Designing a minibinder against an ADP-ribosyl cyclase/cyclic ADP-ribose hydrolase

The target is an ADP-ribosyl cyclase/cyclic ADP-ribose hydrolase, or possibly one domain of it, from the 50 kb inversion clade of legumes. The binder has 69 residues.

Target sequence: MASNKRSSSSHAENFDVFVSFRGADTRNGFTNHLFAALQRKGVVAFKDDQTIEKGDFLEPELLYAIEGSQVFIVVFSKDYASSTWCMKELTKIVEWVEETGRSLLPIFYDVTPSEVRKQTGEFAKAFDEHEERFKDDLKMVKKWRAALKTCSDRCGWDVQNK

Starting binder: RRRRFRRRRRRRRRRRRRRGRLRRIILLFELLQAIYEAFRRYGDSSGLGKIEEYIRKFWRLIKEYLASQ

Structure prediction before any mutation:
Amino acid sequence: MASNKRSSSSHAENFDVFVSFRGADTRNGFTNHLFAALQRKGVVAFKDDQTIEKGDFLEPELLYAIEGSQVFIVVFSKDYASSTWCMKELTKIVEWVEETGRSLLPIFYDVTPSEVRKQTGEFAKAFDEHEERFKDDLKMVKKWRAALKTCSDRCGWDVQNK
Amino acid sequence: RRRRFRRRRRRRRRRRRRRGRLRRIILLFELLQAIYEAFRRYGDSSGLGKIEEYIRKFWRLIKEYLASQ
Repeated sequence: MASNKRSSSSHAENFDVFVSFRGADTRNGFTNHLFAALQRKGVVAFKDDQTIEKGDFLEPELLYAIEGSQVFIVVFSKDYASSTWCMKELTKIVEWVEETGRSLLPIFYDVTPSEVRKQTGEFAKAFDEHEERFKDDLKMVKKWRAALKTCSDRCGWDVQNK
Repeated sequence: RRRRFRRRRRRRRRRRRRRGRLRRIILLFELLQAIYEAFRRYGDSSGLGKIEEYIRKFWRLIKEYLASQ
């Protein structure tokens, strides 16, 4: 009975920040330093580490972490959009942020906001592949493009309105 | 007596909202500092200008809040 009451599972955790990133681009450099800095400040961060391949569905634990997080950091990098996991995760983050008004901080690591918003450069290549691979579900791919645009447009994080 | 109770409840709610807002501003300031530190150590300089802008905005908000106390 005590173990069922305890929030030893991920369902009861609240996070100060949820960090979405493409591990292959940033794990052993930028994001490692980011998490170390967050830890030094006592910020409770959820790290969505993509070292384990997931199926087509977001796990309930991931959805709980998104809903339990106060601020979202999204680290855009050259291969971010080529990851179907990142794109599905980002779509859920953007939906939640739009619903709740919580804060979203996009970071542009070796990419520009314009490249992300307009899906040019490496992002164009990623979406060429997605549109071919997922030609039976282009609505999903359109949602991914919209999420990128919304996230980079909302990077005009207005401190004075909050 | 009923008027006093209502005024106390309204003051308590406003105070709670102010503290919640301050906590969020401080959290965002700390997050931006952590991002800035990570960029200085490993990133290139392409993102630093935007981050510095936000850090200055959040620091100003904290100072304004403290001055209004």

The site spans a target helix bearing Phe30, His33, Leu34, Arg40 and Lys41, hydrophobic strand residues such as Val71, Ile73, Leu105 and Ile107, and loops carrying Asp110 and Trp157. The binder meets it with two helices joined by a loop.

Nothing here is measured in a laboratory: structures and outcomes are both computed predictions. Each step changes residues in the binder and is compared with the parent sequence, the best design so far.

Step 1. Can Leu27 to Val with Tyr54 to Asn be regarded as beneficial for engaging the target? Result: No, the pair is predicted to be highly detrimental. In the parent, first-helix Leu27 rests on target Asp16 and Val43, while second-helix Tyr54 packs on target Trp157 and hydrogen-bonds to its backbone. The shorter replacements may not reach these partners, but the variant has no reliable pose to confirm this.

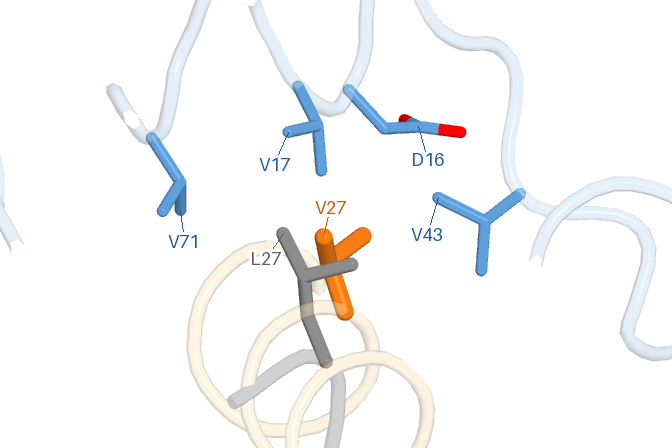
Leu27 to Val near target Asp16, Val17, Val43 and Val71, with the old side chain gray, the new one orange and target residues blue. The close-ups each come from a single predicted structure, whose polar contacts are dashed; the text goes by what most predictions agree on, which may be fewer bonds.

Step 2. Which way do Leu28 to Phe and Gln33 to Ile shift affinity? Result: Downward; predicted affinity drops. Leu28 sits against target Val71, and Gln33 hydrogen-bonds to target Lys41. Isoleucine cannot make that bond and phenylalanine needs more room, though the variant's placement is too uncertain to blame either.

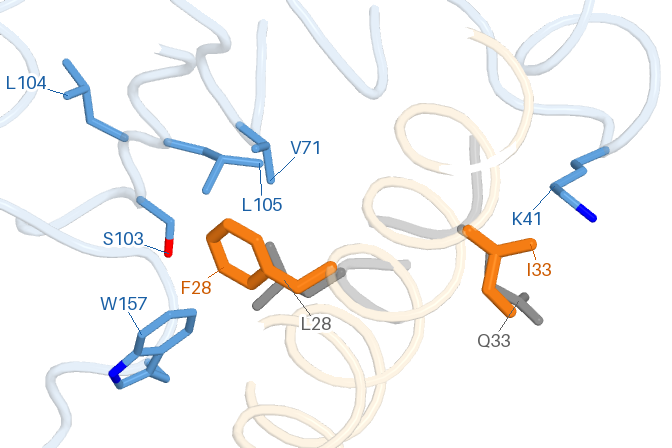
Leu28 to Phe and Gln33 to Ile, with target Lys41, Val71, Leu105 and Trp157.

Step 3. Is binding lost with Arg21 to Gly, Leu28 to Gln, Leu31 to Phe and Arg41 to Glu? Result: Yes, predicted binding declines. Arg21 only grazes the target, Leu28 meets target Val71, and Arg41 leans on target His33. Leu31 nestles among target Val17, Val43, Val71 and Leu105. Adding polarity and bulk to this greasy patch may be the cost, but no dependable pose emerges.

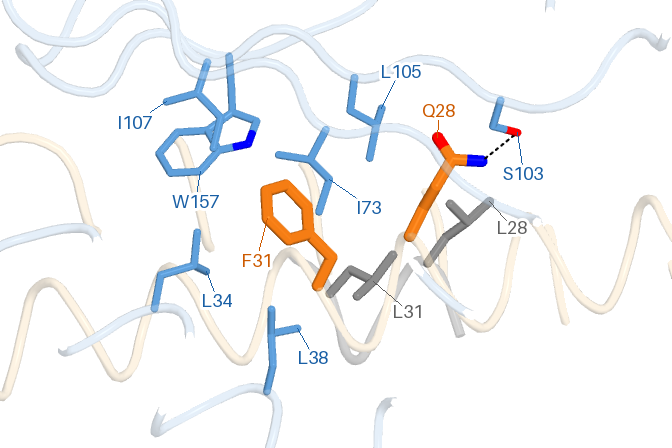
Leu31 to Phe and Leu28 to Gln, with target Leu34, Ile73, Leu105 and Ile107.

Step 4. What's the verdict on Glu30 to Arg with Asp44 to Gln? Result: Favourable: predicted binding improves. In the loop, Asp44 lies near the like-charged target Asp110, whereas Gln44 packs against it and forms a hydrogen bond. Position 30 moves from target Lys41 to Val43, and Gln33 now packs on Lys41 without its hydrogen bond. Relief of repulsion is a plausible cause, though neither change is tested alone. Both enter the parent sequence.

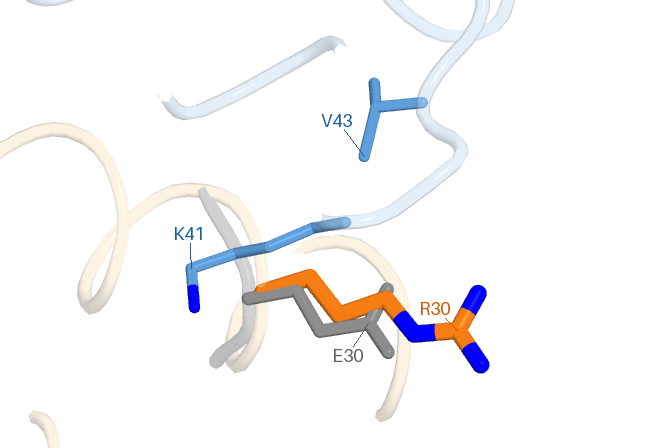
Glu30 to Arg beside target Lys41 and Val43.

Step 5. Does the binder bind better with Arg30 to Trp, Ala38 to Ser, Gln44 to Lys and Tyr54 to His? Result: No, it is predicted to bind worse. Ser38 keeps alanine's packing and adds a hydrogen bond to the backbone of target Phe30. However, Lys44 and His54 give up the hydrogen bonds to target Asp110 and Trp157, and Trp30 leaves target Val43 for Lys41. The losses apparently outweigh the gain.

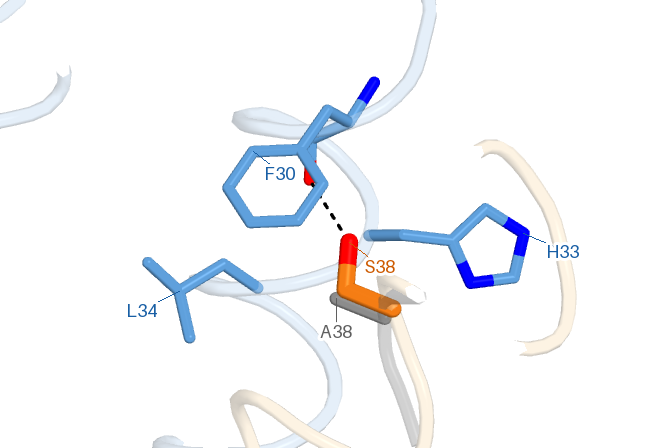
Ala38 to Ser beside target Phe30, His33 and Leu34.

Step 6. How does Glu37 to Pro change binding? Result: It severely erodes predicted binding. Glu37 forms salt bridges with target Arg40 and Lys41, while proline holds no lasting contact. Binder Leu31 and Ala34 also lose some packing, so a distorted first helix may compound the loss of charge.

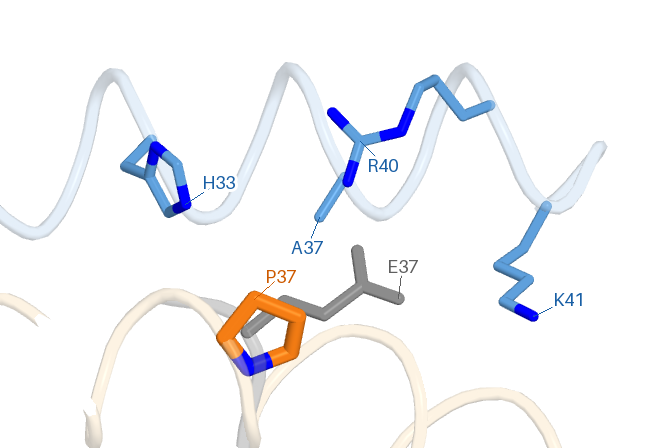
Glu37 to Pro near target His33, Ala37, Arg40 and Lys41.

Step 7. Can Gln33 to Asp be regarded as beneficial? Result: No, it is predicted to be detrimental. Aspartate keeps the packing on target Lys41 and adds a salt bridge, so the contacts do not explain the decline. Aspartate's poor fit within helices is one possibility.

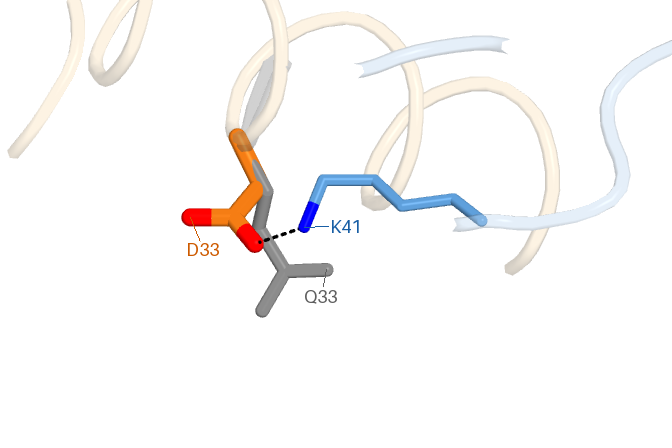
Gln33 to Asp beside target Lys41.

Step 8. Which way does affinity move with Leu31 to Lys, Ala38 to Phe, Phe39 to Gln and Gly43 to Ala? Result: Downward; predicted affinity falls steeply. Leu31 and Phe39 cover hydrophobic target residues, Ala38 fits against target Phe30, His33 and Leu34, and Gly43 skims target Tyr109. Buried polar groups and a crowded ring could each do harm, and the variant cannot be placed reliably.

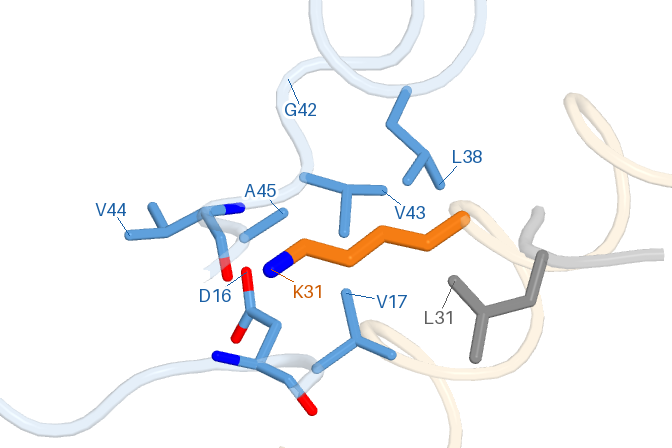
Leu31 to Lys, overlaid on the parent's pose, near target Val17, Leu38 and Val43.

Step 9. Is binding lost with Phe39 to Pro? Result: Yes, predicted binding declines sharply. Phe39 lies against target Phe30, Ile107 and Tyr109, and the variant has no trustworthy pose. Proline probably both empties this hydrophobic spot and disrupts the helix.

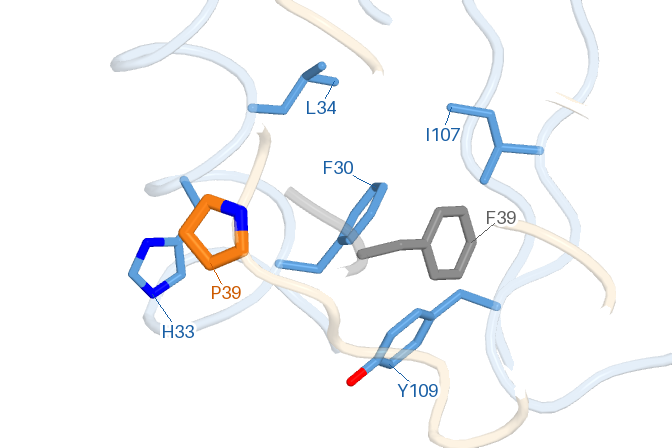
Phe39 to Pro, overlaid on the parent's pose, near target Phe30, Ile107 and Tyr109.

Step 10. What's the verdict on Leu28 to Phe, Gln33 to Tyr, Glu37 to Trp and Ala38 to Leu? Result: Unfavourable, with much weaker predicted binding. All four enlarge first-helix residues that already touch the target, and Trp37 cannot form glutamate's salt bridges. Crowding and lost charge pairing are likely causes, though no pose is firm enough to tell.

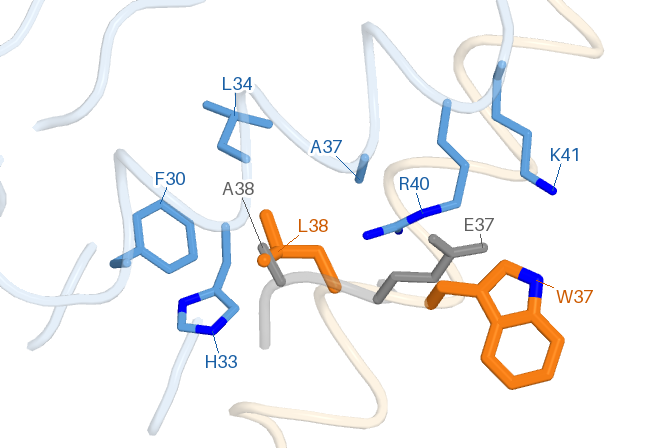
Ala38 to Leu and Glu37 to Trp, with target Phe30, His33, Arg40 and Lys41.

Step 11. Does the binder bind better with Leu27 to Ile, Ala34 to Arg, Ile35 to Met and Glu37 to Met? Result: No, it is predicted to bind far worse. Leu27 and Ile35 pack on target residues including Val43 and Ile107, respectively, and Ala34 tucks against target Ala37, Leu38 and Lys41. Arginine may be too large and positive there, while Met37 lacks the charge for salt bridges. The variant's position remains unresolved.

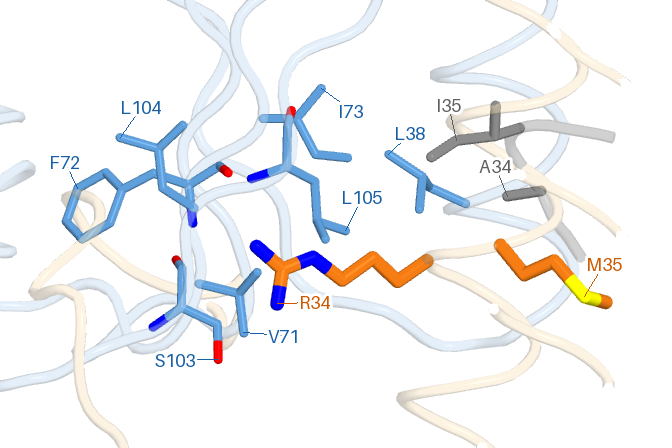
Ile35 to Met and Ala34 to Arg, overlaid on the parent's pose, near target Leu38, Val71, Ile73 and Leu105.

Step 12. What does Tyr54 to Phe do to binding? Result: It erodes predicted binding. The ring still packs on target Trp157, but the hydrogen bond disappears. Only the hydroxyl is removed, which suggests that this bond matters.

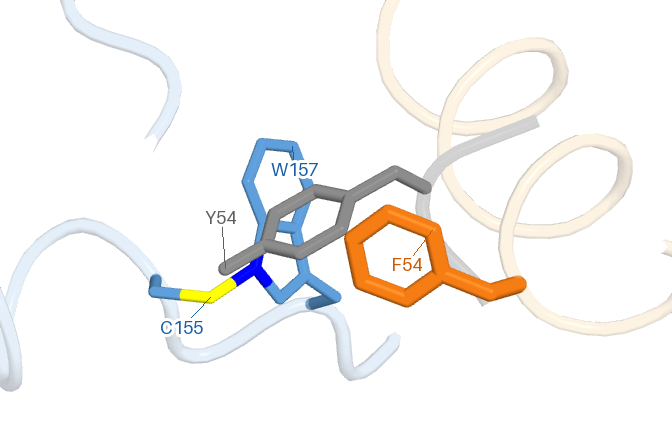
Tyr54 to Phe, with the old binder overlaid on the new pose, beside target Cys155 and Trp157.

Step 13. Can Phe39 to Tyr be regarded as beneficial? Result: No, it is predicted to be inconsequential. Tyrosine stays on target Phe30 and Ile107 but exchanges packing on Tyr109 for a hydrogen bond to the Phe108 backbone. The trade appears even, and the parent keeps Phe39.

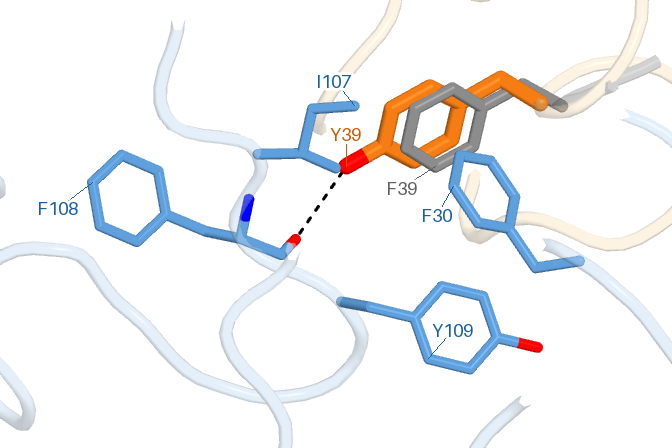
Phe39 to Tyr among target Phe30, Ile107, Phe108 and Tyr109.

Step 14. In which direction do Leu28 to Phe, Gln33 to Pro, Glu37 to Ala and Tyr42 to Arg shift affinity? Result: Downward; predicted affinity drops greatly. The set enlarges Leu28, puts proline in the helix, removes Glu37's charge and replaces a ring resting on target Gly29, Phe30 and His33. Any of these could account for the lack of a credible pose.

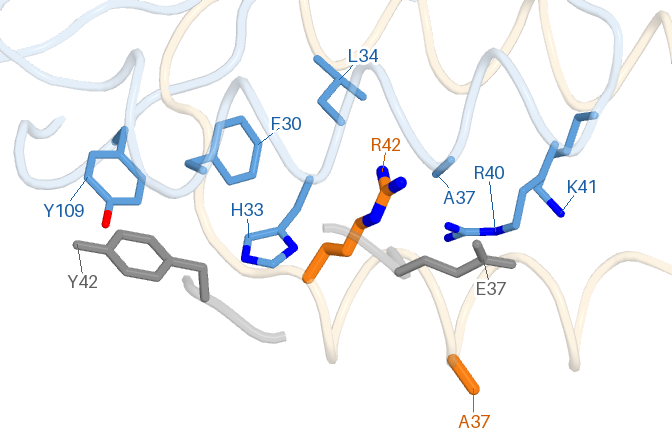
Tyr42 to Arg and Glu37 to Ala, overlaid on the parent's pose, near target Phe30, His33, Arg40 and Lys41.

Step 15. Is binding lost with Arg30 to Trp alone? Result: Yes, predicted binding declines. As in step 5, tryptophan lies on target Lys41 instead of Val43, and binder Gln33 loses its contact with that lysine. The ring may displace its neighbour, at a cost that new contacts elsewhere do not repay.

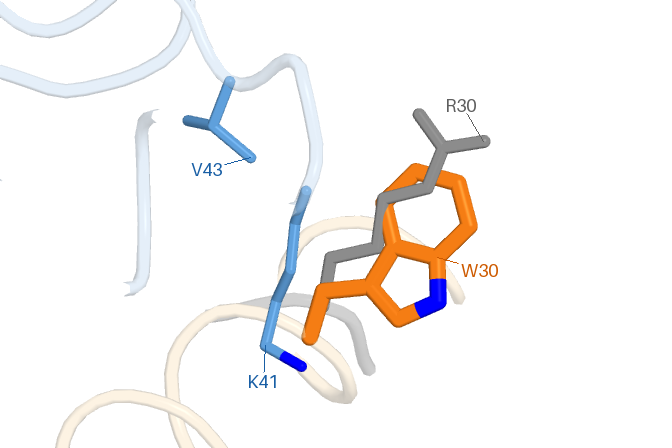
Arg30 to Trp beside target Lys41 and Val43.

Step 16. What's the verdict on Ala34 to Thr, Ile35 to Tyr, Arg41 to Asn and Gln44 to Asn? Result: Unfavourable, with far weaker predicted binding. The first two add bulk where the parent meets target Leu38 and Ile107. The others shorten side chains that reach target His33 and Asp110. With no convincing pose, crowding and lost reach are only possible explanations.

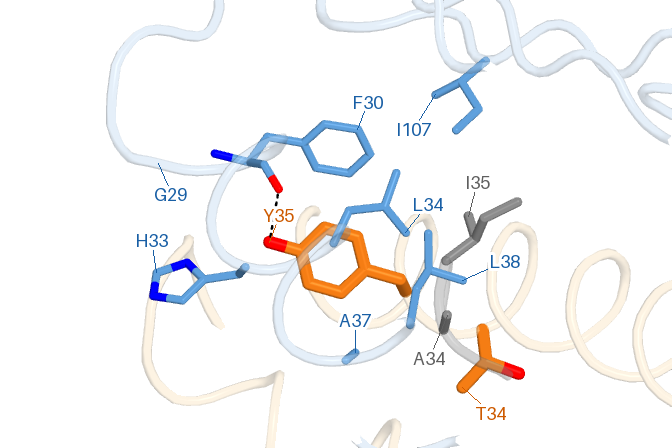
Ile35 to Tyr and Ala34 to Thr, with target Leu34, Ala37, Leu38 and Ile107.

Step 17. Does the binder bind better with Gln33 to Asn? Result: No, predicted binding is about the same. The shorter amide only brushes target Lys41, suggesting that glutamine's packing there contributes little. The parent keeps Gln33.

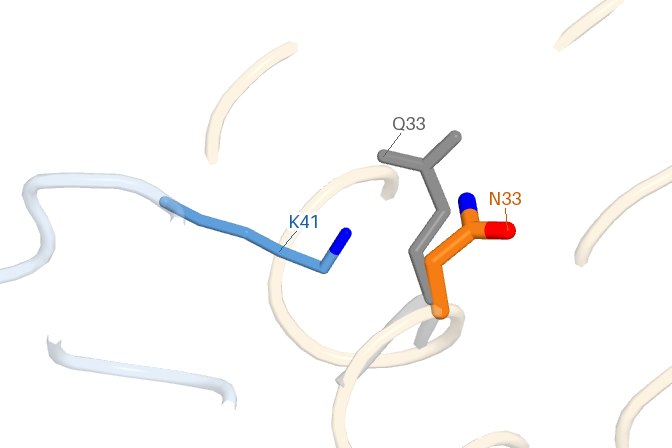
Gln33 to Asn beside target Lys41.

Step 18. How does Leu32 to Phe change binding? Result: It boosts predicted binding. Leucine packs on target Trp157, while phenylalanine reaches both Trp157 and Leu105, which binder Leu28 stops touching. The broader ring probably fills the space between these hydrophobic residues better. Phe32 joins the parent sequence.

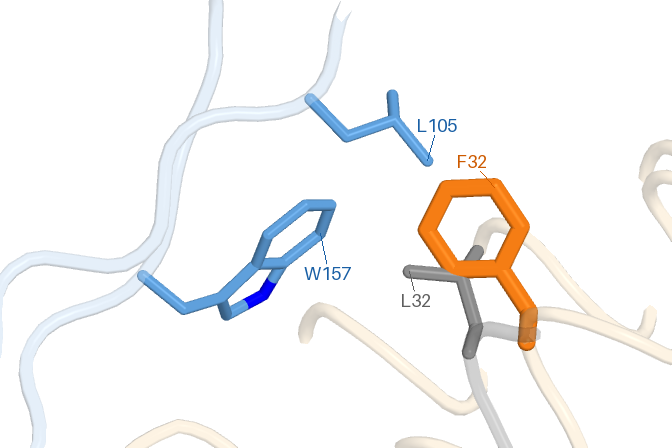
Leu32 to Phe with target Leu105 and Trp157.

Step 19. Can Ile35 to Leu, Phe39 to Leu, Tyr42 to Glu and Gly47 to Gln be regarded as beneficial? Result: Yes, together they are predicted to be beneficial. Ile35 makes only glancing contact in this parent, whereas Leu35 packs on target Leu34, Ile73 and Ile107. Leu39 keeps target Phe30 and trades Trp157 and Val159 for Ile107. Glu42 gives up tyrosine's contacts with target Val159, Gln160 and Lys162, but keeps the hydrogen bond to Tyr109 and adds one to His33. In the second helix, where glycine hardly touches the target, Gln47 packs on Trp157 and bonds to the backbone of Pro106 and Phe108. No single change can be credited, and all four are kept.

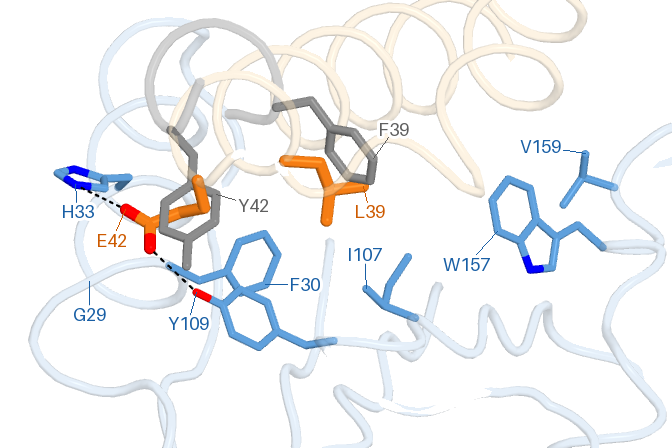
Tyr42 to Glu and Phe39 to Leu, with target Phe30, His33, Ile107, Tyr109 and Trp157.

The best design combines the changes of steps 4, 18 and 19. It is predicted to bind far better than the starting binder, and its interface is modelled with confidence.

Final binder: RRRRFRRRRRRRRRRRRRRGRLRRIILLFRLFQALYEALRREGQSSQLGKIEEYIRKFWRLIKEYLASQ

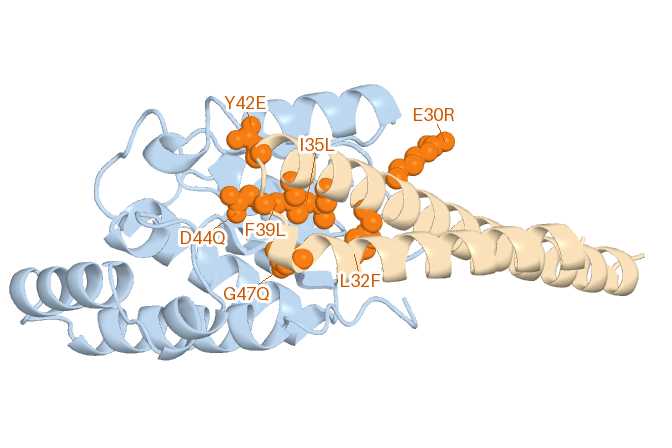
The whole final complex, with the target pale blue, the binder pale orange and side chains that differ from the start as orange spheres.

What does this target want from a binder? The predictions favour a hydrophobic face on the first helix: leucine at binder positions 27, 31, 35 and 39, phenylalanine at 32 against target Leu105 and Trp157, and small alanines at 34 and 38 against the target's helix. Of these, only Phe32 shows a gain on its own.

Around that face, they favour well-placed polar groups. Binder Glu37 pairs with target Arg40 and Lys41, Glu42 with His33 and Tyr109, Gln44 with Asp110, and Gln47 with the strand backbone. Binder Tyr54 offers target Trp157 both a ring and a hydroxyl.

The predictions disfavour proline at binder positions 37 and 39, tryptophan at 30, phenylalanine at 54, and aspartate at 33 despite its salt bridge. Bulk at 28, 34 or 38, lysine at 31 and an acid at 44 also look unwise, although that evidence comes only from combined changes.